# A nanobody against an Enterobacterales DUF551 domain-containing protein

Target sequence: MNWIKCSERMPKHGQRVIIASVSGVTYGYYDDGRHLKKQVGKWYSGNRLLGEEATHWMPLPQPPEE

Starting nanobody, numbered sequentially rather than by an antibody scheme: QVQLVETGGGLVQAGGSLRLSCAASGNISNILVMGWFRQAPGKQRELVAAINEDGSAPYADSVKGRFTISRDNTKGSVYLQMNSLKPEDTAVYYCAALRQLSVDGFAQYWGRGTQVTVSS

Structure prediction before any mutation:
């Protein structure tokens, strides 16, 4: 699976992904802010707010369920 | 645990080339991503390039076409070929790795950095 630019496509809300940002390469997810009045999205690394925008992401490499 | 050691930094004239190397040691299994970051004095650290196990690699826009990241999964090594260097590339370059420890467990590792200085 290739790296995806956030400018081209964002992951689904809560999808577990690898994130590239100014803070490094880490594991996390995107919260699209669906519960907020303005619906402002935020990135999380584990359970902590990342504090900056990600530039790229890719899905975790996982085997398919059968 | 993983230790990362960068080599290959130094002083070079504008237009020149350098090749950075980063060797991982310790338990190098399941390193999903390796990459290079840089920090110039007074600036925020930025991603230069990252590379996953299958060779897919994002680059910063400022280095596209000039820098090439590559990886030897067997050795746990990552490399950065830097061509057409500019004074703006002057920075400490850091190697980073993301290792998967379990389905949901990940660890991030950083090297100590290597200085790259590009003179006019």
């Amino acid at each position: 699976m290739n790296w995806i630019k956030c400018s081209e496509r964002m992951p689904k809300h809560g999808q577990r992904v690898i994130i590239a940002s100014v803070s490094g390469v880490t594991y996390g997810y995107y919260d699209d802010g669906r519960h907020l009045k303005k619906q402002v999205g935020k990135w999380y690394s584990g359970n902590r707010l990342l504090g900056e925008e990600a530039t790229h992401w890719m899905p975790l490499p996982q085997p398919p369920e059968e | 645990q993983v230790q990362l050691v960068e080599t290959g930094g130094g002083l070079v004239q504008a237009g020149g080339s350098l090749r950075l190397s980063c060797a991982a040691s310790g338990n190098i299994s399941n390193i999903l991503v390796m990459g290079w970051f840089r920090q110039a004095p007074g600036k925020q650290r930025e991603l230069v390039a990252a590379i996953n196990e299958d060779g897919s690699a994002p680059y910063a826009d400022s280095v596209k076409g000039r820098f090439t990241i590559s990886r030897d999964n067997t050795k746990g090594s990552v490399y950065l070929q830097m061509n057409s260097l500019k004074p703006e590339d002057t920075a400490v370059y850091y190697c980073a790795a993301l290792r998967q420890l379990s389905v949901d467990g990940f660890a991030q590792y950083w090297g100590r950095g290597t200085q790259v200085t590009v003179s006019s």

All structures and binding effects described here were predicted by computation, and none was measured in a laboratory.

## The three binding loops

The first mutant changed the binder's Leu32 to Met in CDR1, and Asn52 to Phe and Ser56 to Ile in CDR2. Edited this way, the binder was predicted to bind less strongly. Two polar side chains had become hydrophobic, but neither the start nor the mutant had a reliable pose from which to read a cause.

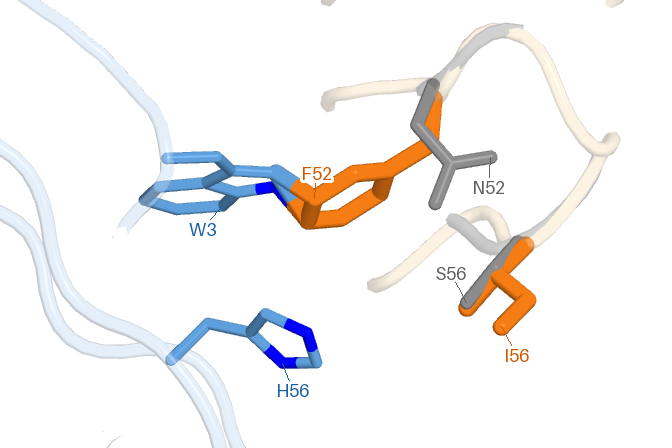
Ser56 to Ile and Asn52 to Phe near target Trp3 and His56, with old side chains in gray, new ones in orange and target residues in blue. These views use one predicted model apiece and draw its polar contacts as dashes; the text counts only contacts that most of the models share.

Tyr59 to Lys in CDR2 and Val103 to Arg in CDR3 seemed inconsequential for predicted binding. The added positive charge left the binder's placement uncertain, and the starting sequence was kept.

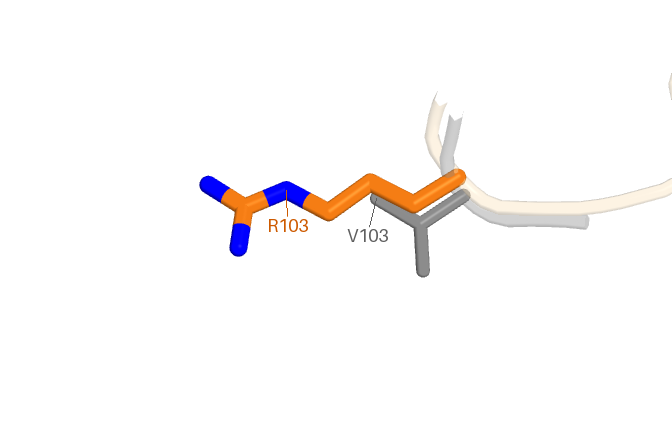
Val103 to Arg, with no target residue close enough to be drawn.

Grafting Ser56 to Ala and, in CDR3, Phe106 to Tyr onto the start left its modelled grip about the same. One hydroxyl was removed and another added, without a dependable pose emerging.

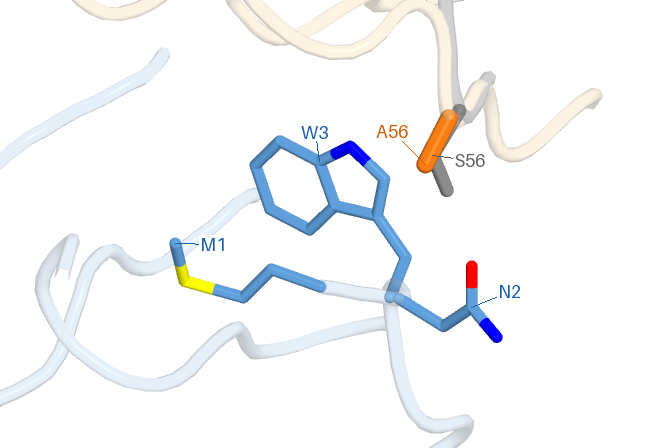
Ser56 to Ala near target Met1, Asn2 and Trp3.

As for Leu32 to Met and Asn52 to Phe combined with Leu98 to Ile in CDR3, the mutant was predicted to bind more loosely. It shared two replacements with the first mutant, which cast suspicion on that pair, though no contacts could be assigned.

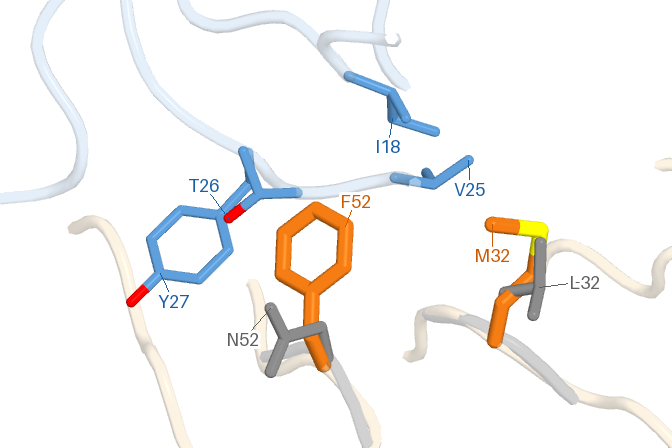
Asn52 to Phe and Leu32 to Met, shown with target Ile18, Val25, Thr26 and Tyr27.

With Ser56 to Thr, Leu98 to Asp and Phe106 to Leu introduced, computed affinity fell. CDR3 had exchanged a hydrophobic side chain for a charge and lost an aromatic ring, but the unresolved pose allowed no structural explanation.

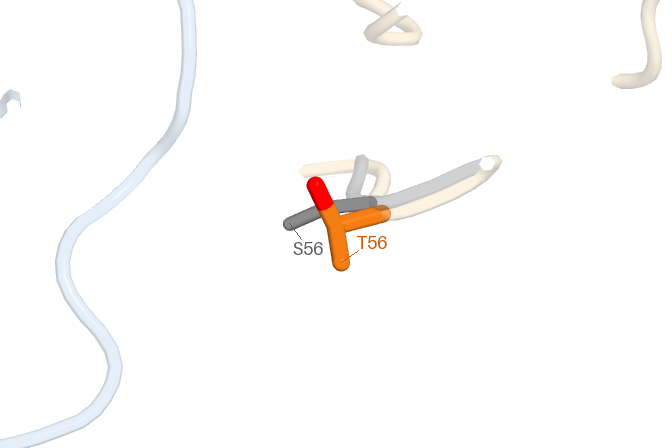
Ser56 to Thr, with no target residue within drawing range.

When edited by Leu32 to Glu and Phe106 to Trp, the binder was expected to bind less strongly. An acid in CDR1 and a larger ring in CDR3 still gave no trustworthy placement.

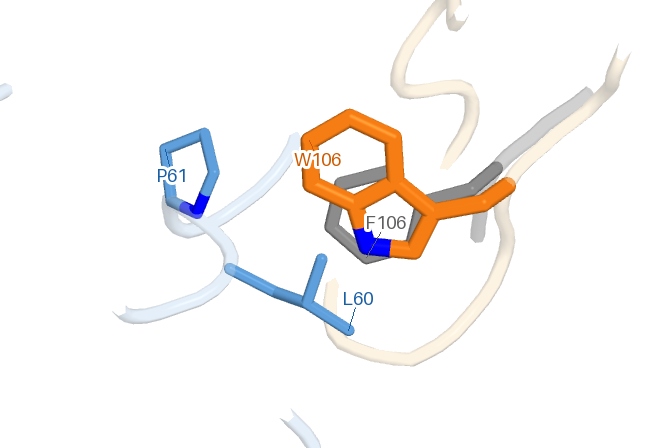
Phe106 to Trp near target Leu60 and Pro61.

Ser56 to Thr together with Leu98 to Ile appeared unfavorable to predicted binding. Both side chains branch next to the backbone, which can restrict its shape, but there was no firm pose against which to test that idea.

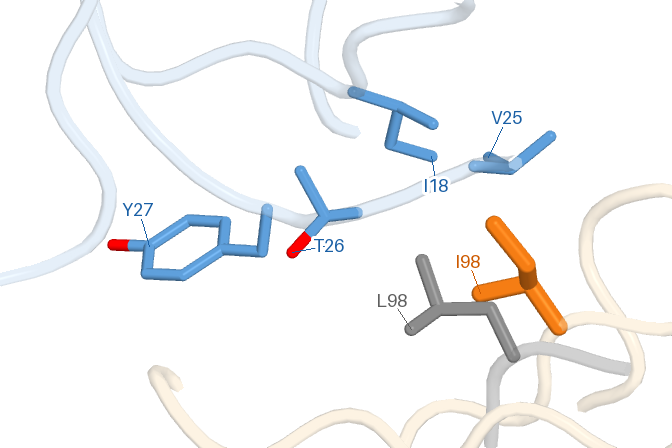
Leu98 to Ile near target Ile18, Val25, Thr26 and Tyr27.

Grafting on Pro58 to Phe in CDR2 and Leu98 to Phe loosened the modelled grip. The two rings did not settle the binder on the target, and the start remained the best design so far.

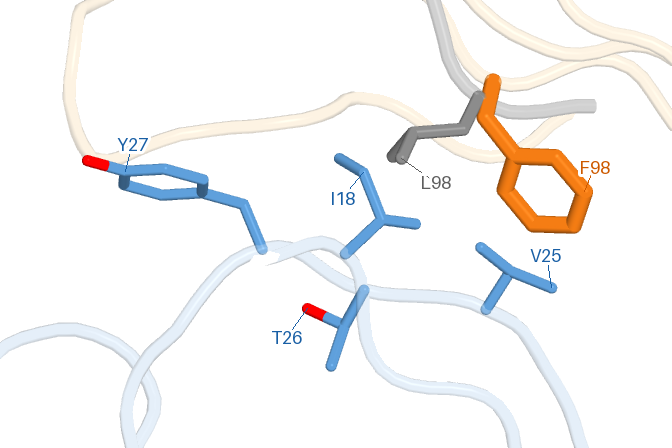
Leu98 to Phe near target Ile18, Val25, Thr26 and Tyr27.

As for Asp54 to Tyr and Pro58 to Ala in CDR2, with Gln100 to Arg in CDR3, this mutant was predicted to bind far more tightly. A credible pose now appeared. The binder's Ala58 nestled against target Trp3 and His56, while its Tyr54 only brushed target Met1. Its Arg100 lay against target Leu60 and Pro63 and hydrogen bonded to the backbone of target Pro61.

Arginine plausibly suited this proline-rich stretch because its long stem can cover nonpolar surface while its tip reaches a backbone carbonyl. Alanine may have fitted beside the target's rings, or freed the backbone from proline's constraint. The three replacements could not be credited separately, and all were carried forward.

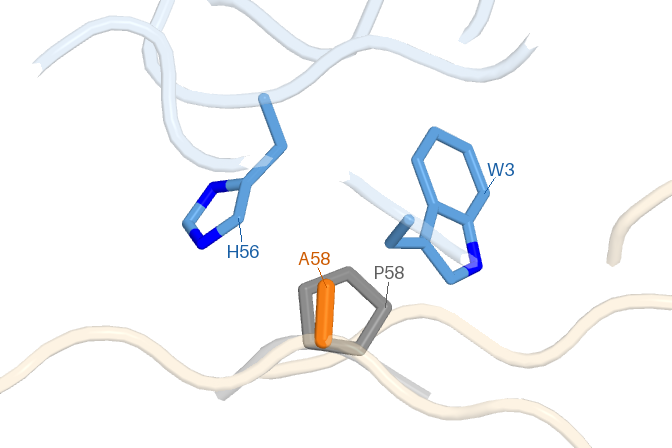
Pro58 to Ala beside target Trp3 and His56.

## CDR2 and the surface around target Trp3

With Ala57 to Val and Tyr59 to Lys introduced into the new design, computed affinity rose. The contacts did not explain why. Before and after, binder position 57 only grazed target Trp3 and position 59 only grazed target His56, and the binder's Ser56 even lost a hydrogen bond to target Asn2. This mutant became the best design so far.

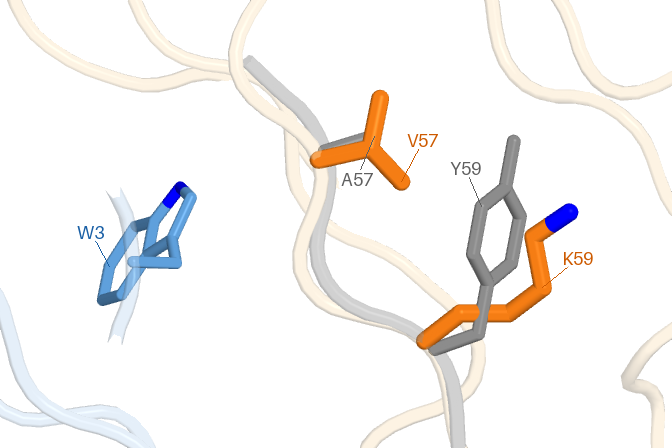
Ala57 to Val and Tyr59 to Lys, shown with target Trp3.

When edited by Ile51 to Trp and Ala58 to Leu, the binder was predicted to bind far less strongly. Its Ile51 had lightly touched target Trp3, whereas the tryptophan made no lasting contact. Leucine still met target Trp3 and His56, as alanine had.

The binder's Asn52, Tyr54 and Ser56 gained packing, but its Gln108 in CDR3 lost a hydrogen bond to the backbone of target Ser23 and its contact with target Gly24. The added bulk may have shifted the whole binder, so that local gains came at a cost elsewhere. Neither replacement was kept.

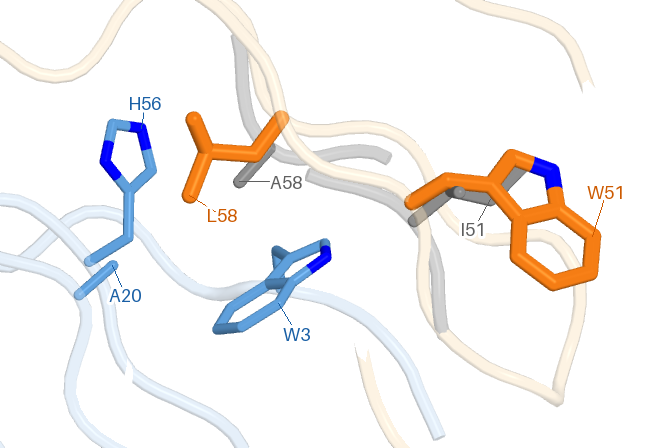
Ala58 to Leu and Ile51 to Trp, shown with target Trp3, Ala20 and His56.

## CDR2, CDR3 and target residues 23 to 27

Ile51 to Met, Ser56 to Asn and Gln108 to His together seemed strongly unfavorable to predicted binding. Methionine skimmed target Trp3 as isoleucine had. Asparagine preserved serine's hydrogen bonds with target Trp3, added one to target Asn2 and packed against both.

The losses lay elsewhere. The binder's Gln108 had hydrogen bonded to the backbone of target Ser23 and Val25 and rested on Gly24, but histidine made only glancing contact with target Val25 and Thr26. The binder's framework Gln44 also left target Val22. A flexible amide probably reached this backbone better than a rigid ring could.

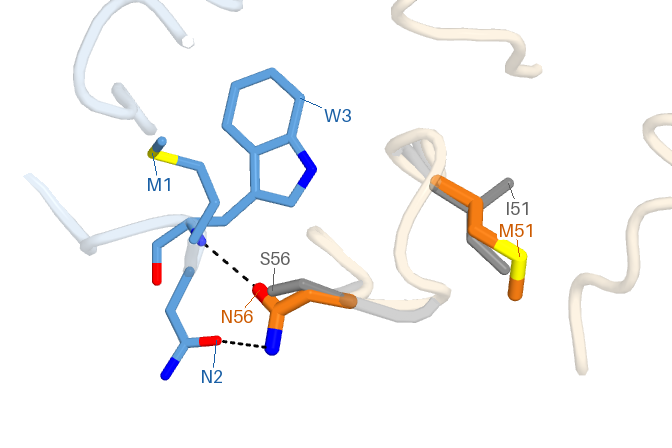
Ser56 to Asn and Ile51 to Met, shown with target Met1, Asn2 and Trp3.

Grafting Ser56 to Asn, Ala58 to Tyr and Gln108 to Leu onto the best design so far greatly loosened its modelled grip. The pose became unreliable. Leucine's side chain could not supply glutamine's hydrogen bonds, and tyrosine may have been too large beside target Trp3 and His56, though neither effect was isolated.

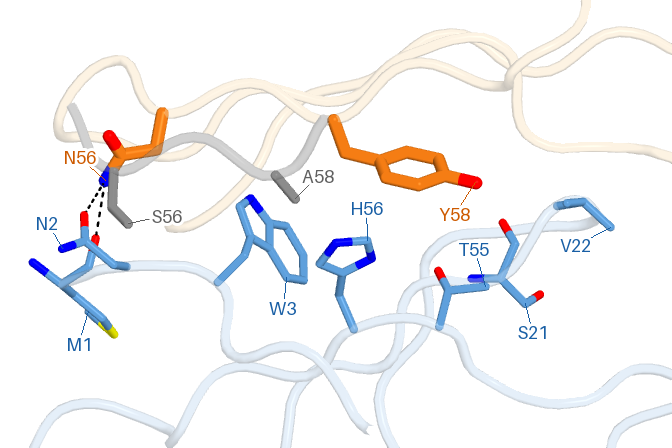
Ala58 to Tyr and Ser56 to Asn, shown with target residues including Trp3, Thr55 and His56.

As for Asn52 to Asp, Val57 to Tyr and Leu98 to Asp, the mutant was predicted to bind far more loosely. Again no dependable pose remained. The binder's Asn52 had hydrogen bonded to the backbone of target Met1 and packed against target Met58, while its Val57 had been marginal. Its Leu98 had covered target Ile18, Val25 and Thr26. Burying a charge on that largely nonpolar patch would likely be costly, although the other replacements may have contributed.

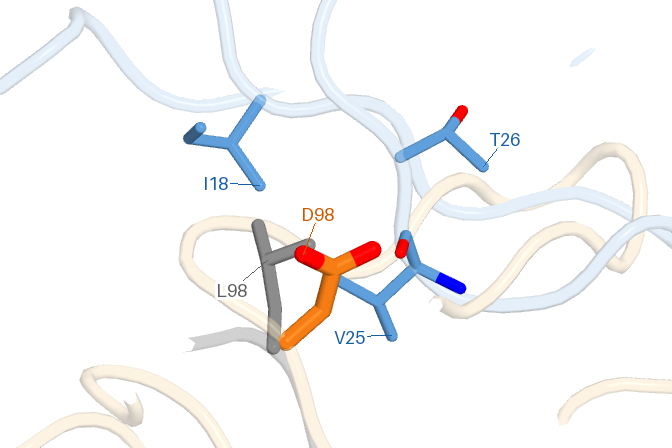
Leu98 to Asp, overlaid on the earlier pose beside target Ile18, Val25 and Thr26.

With Ser56 to Asn and, in CDR3, Asp104 to Tyr introduced, computed affinity rose. The binder's Asn56 kept the hydrogen bonds with target Trp3 and both bonded to and packed against target Asn2. Its Asp104 had scarcely reached target Tyr27, whereas tyrosine lay against target Arg16 and Tyr27, partners well suited to an aromatic ring.

Both replacements were carried forward, and either could have supplied the gain. The result also suggested that the earlier Asn56 mutants had suffered from their other replacements.

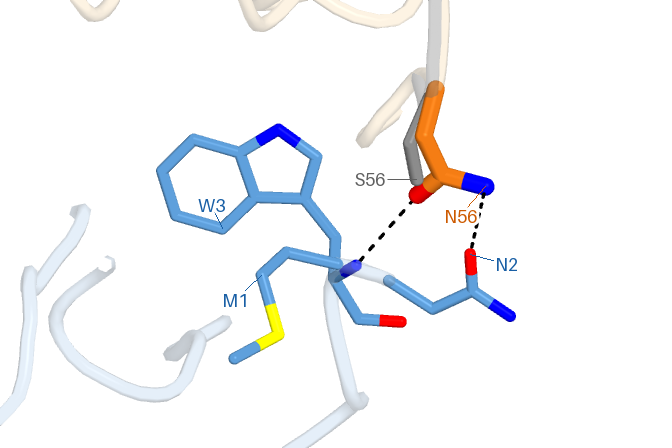
Ser56 to Asn beside target Met1, Asn2 and Trp3.

When edited by Leu98 to Tyr and Tyr104 to Glu, the binder was expected to bind far less strongly. Its Tyr98 packed against target Val25 and bonded to that residue's backbone, but gave up leucine's contacts with target Ile18 and Thr26. Its Glu104 touched and hydrogen bonded to target Tyr27, but lost the packing against target Arg16 and formed no salt bridge with it.

Farther away, the binder's Leu47 left target His56, its Ala50 left target Trp3, and its Asn56 lost a bond to the Trp3 backbone. The new hydrogen bonds apparently did not repay these losses, and the mutant was set aside.

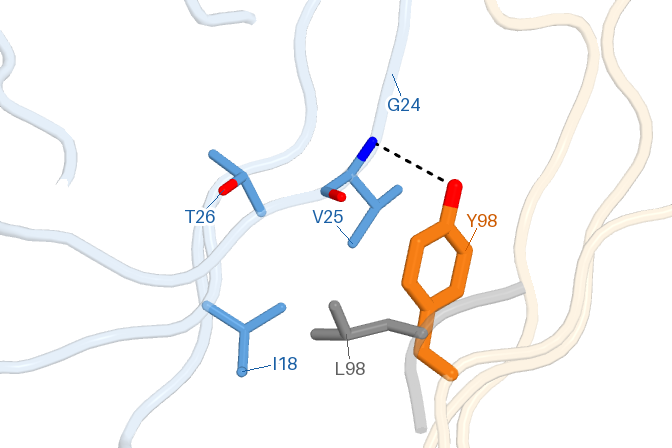
Leu98 to Tyr near target Ile18, Gly24, Val25 and Thr26.

## The whole interface

The best design overall carried Asp54 to Tyr, Ser56 to Asn, Ala57 to Val, Pro58 to Ala, Tyr59 to Lys, Gln100 to Arg and Asp104 to Tyr. It was predicted to bind far better than the start, with moderate confidence in its interface.

Final sequence: QVQLVETGGGLVQAGGSLRLSCAASGNISNILVMGWFRQAPGKQRELVAAINEYGNVAKADSVKGRFTISRDNTKGSVYLQMNSLKPEDTAVYYCAALRRLSVYGFAQYWGRGTQVTVSS

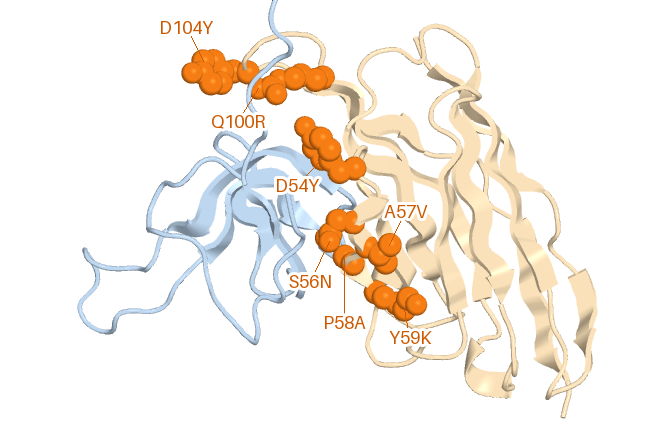
The final complex, with the target in pale blue, the binder in pale orange and side chains that differ from the start as orange spheres.

Because replacements always came in groups, the preferences at single positions were inferences. Around target Trp3, the predictions favored compact binder residues, namely Val33, Ala50 and Ala58. Beside these, the binder's Asn52 and Asn56 hydrogen bonded to the target's first three residues, and its Tyr54 covered target Met1.

In CDR3, they favored aliphatic Leu98 on target Ile18, Val25 and Thr26, aromatic Tyr104 and Phe106 around target Tyr27, and long, hydrogen-bonding Arg100 along target Leu60 to Pro63. The amide of the binder's Gln108 suited the backbone of target Ser23 and Val25. The framework contributed too, with Phe37 and Trp110 on target Gly24, Arg45 bonded to the backbone of target Val22, Leu47 on target His56, and Asp61 in a salt bridge with target Lys5.

The predictions disfavored mutants that added bulk at binder positions 51 and 58, put a charge or a ring at 98, returned an acid to 104, or gave up the amide at 52 or 108.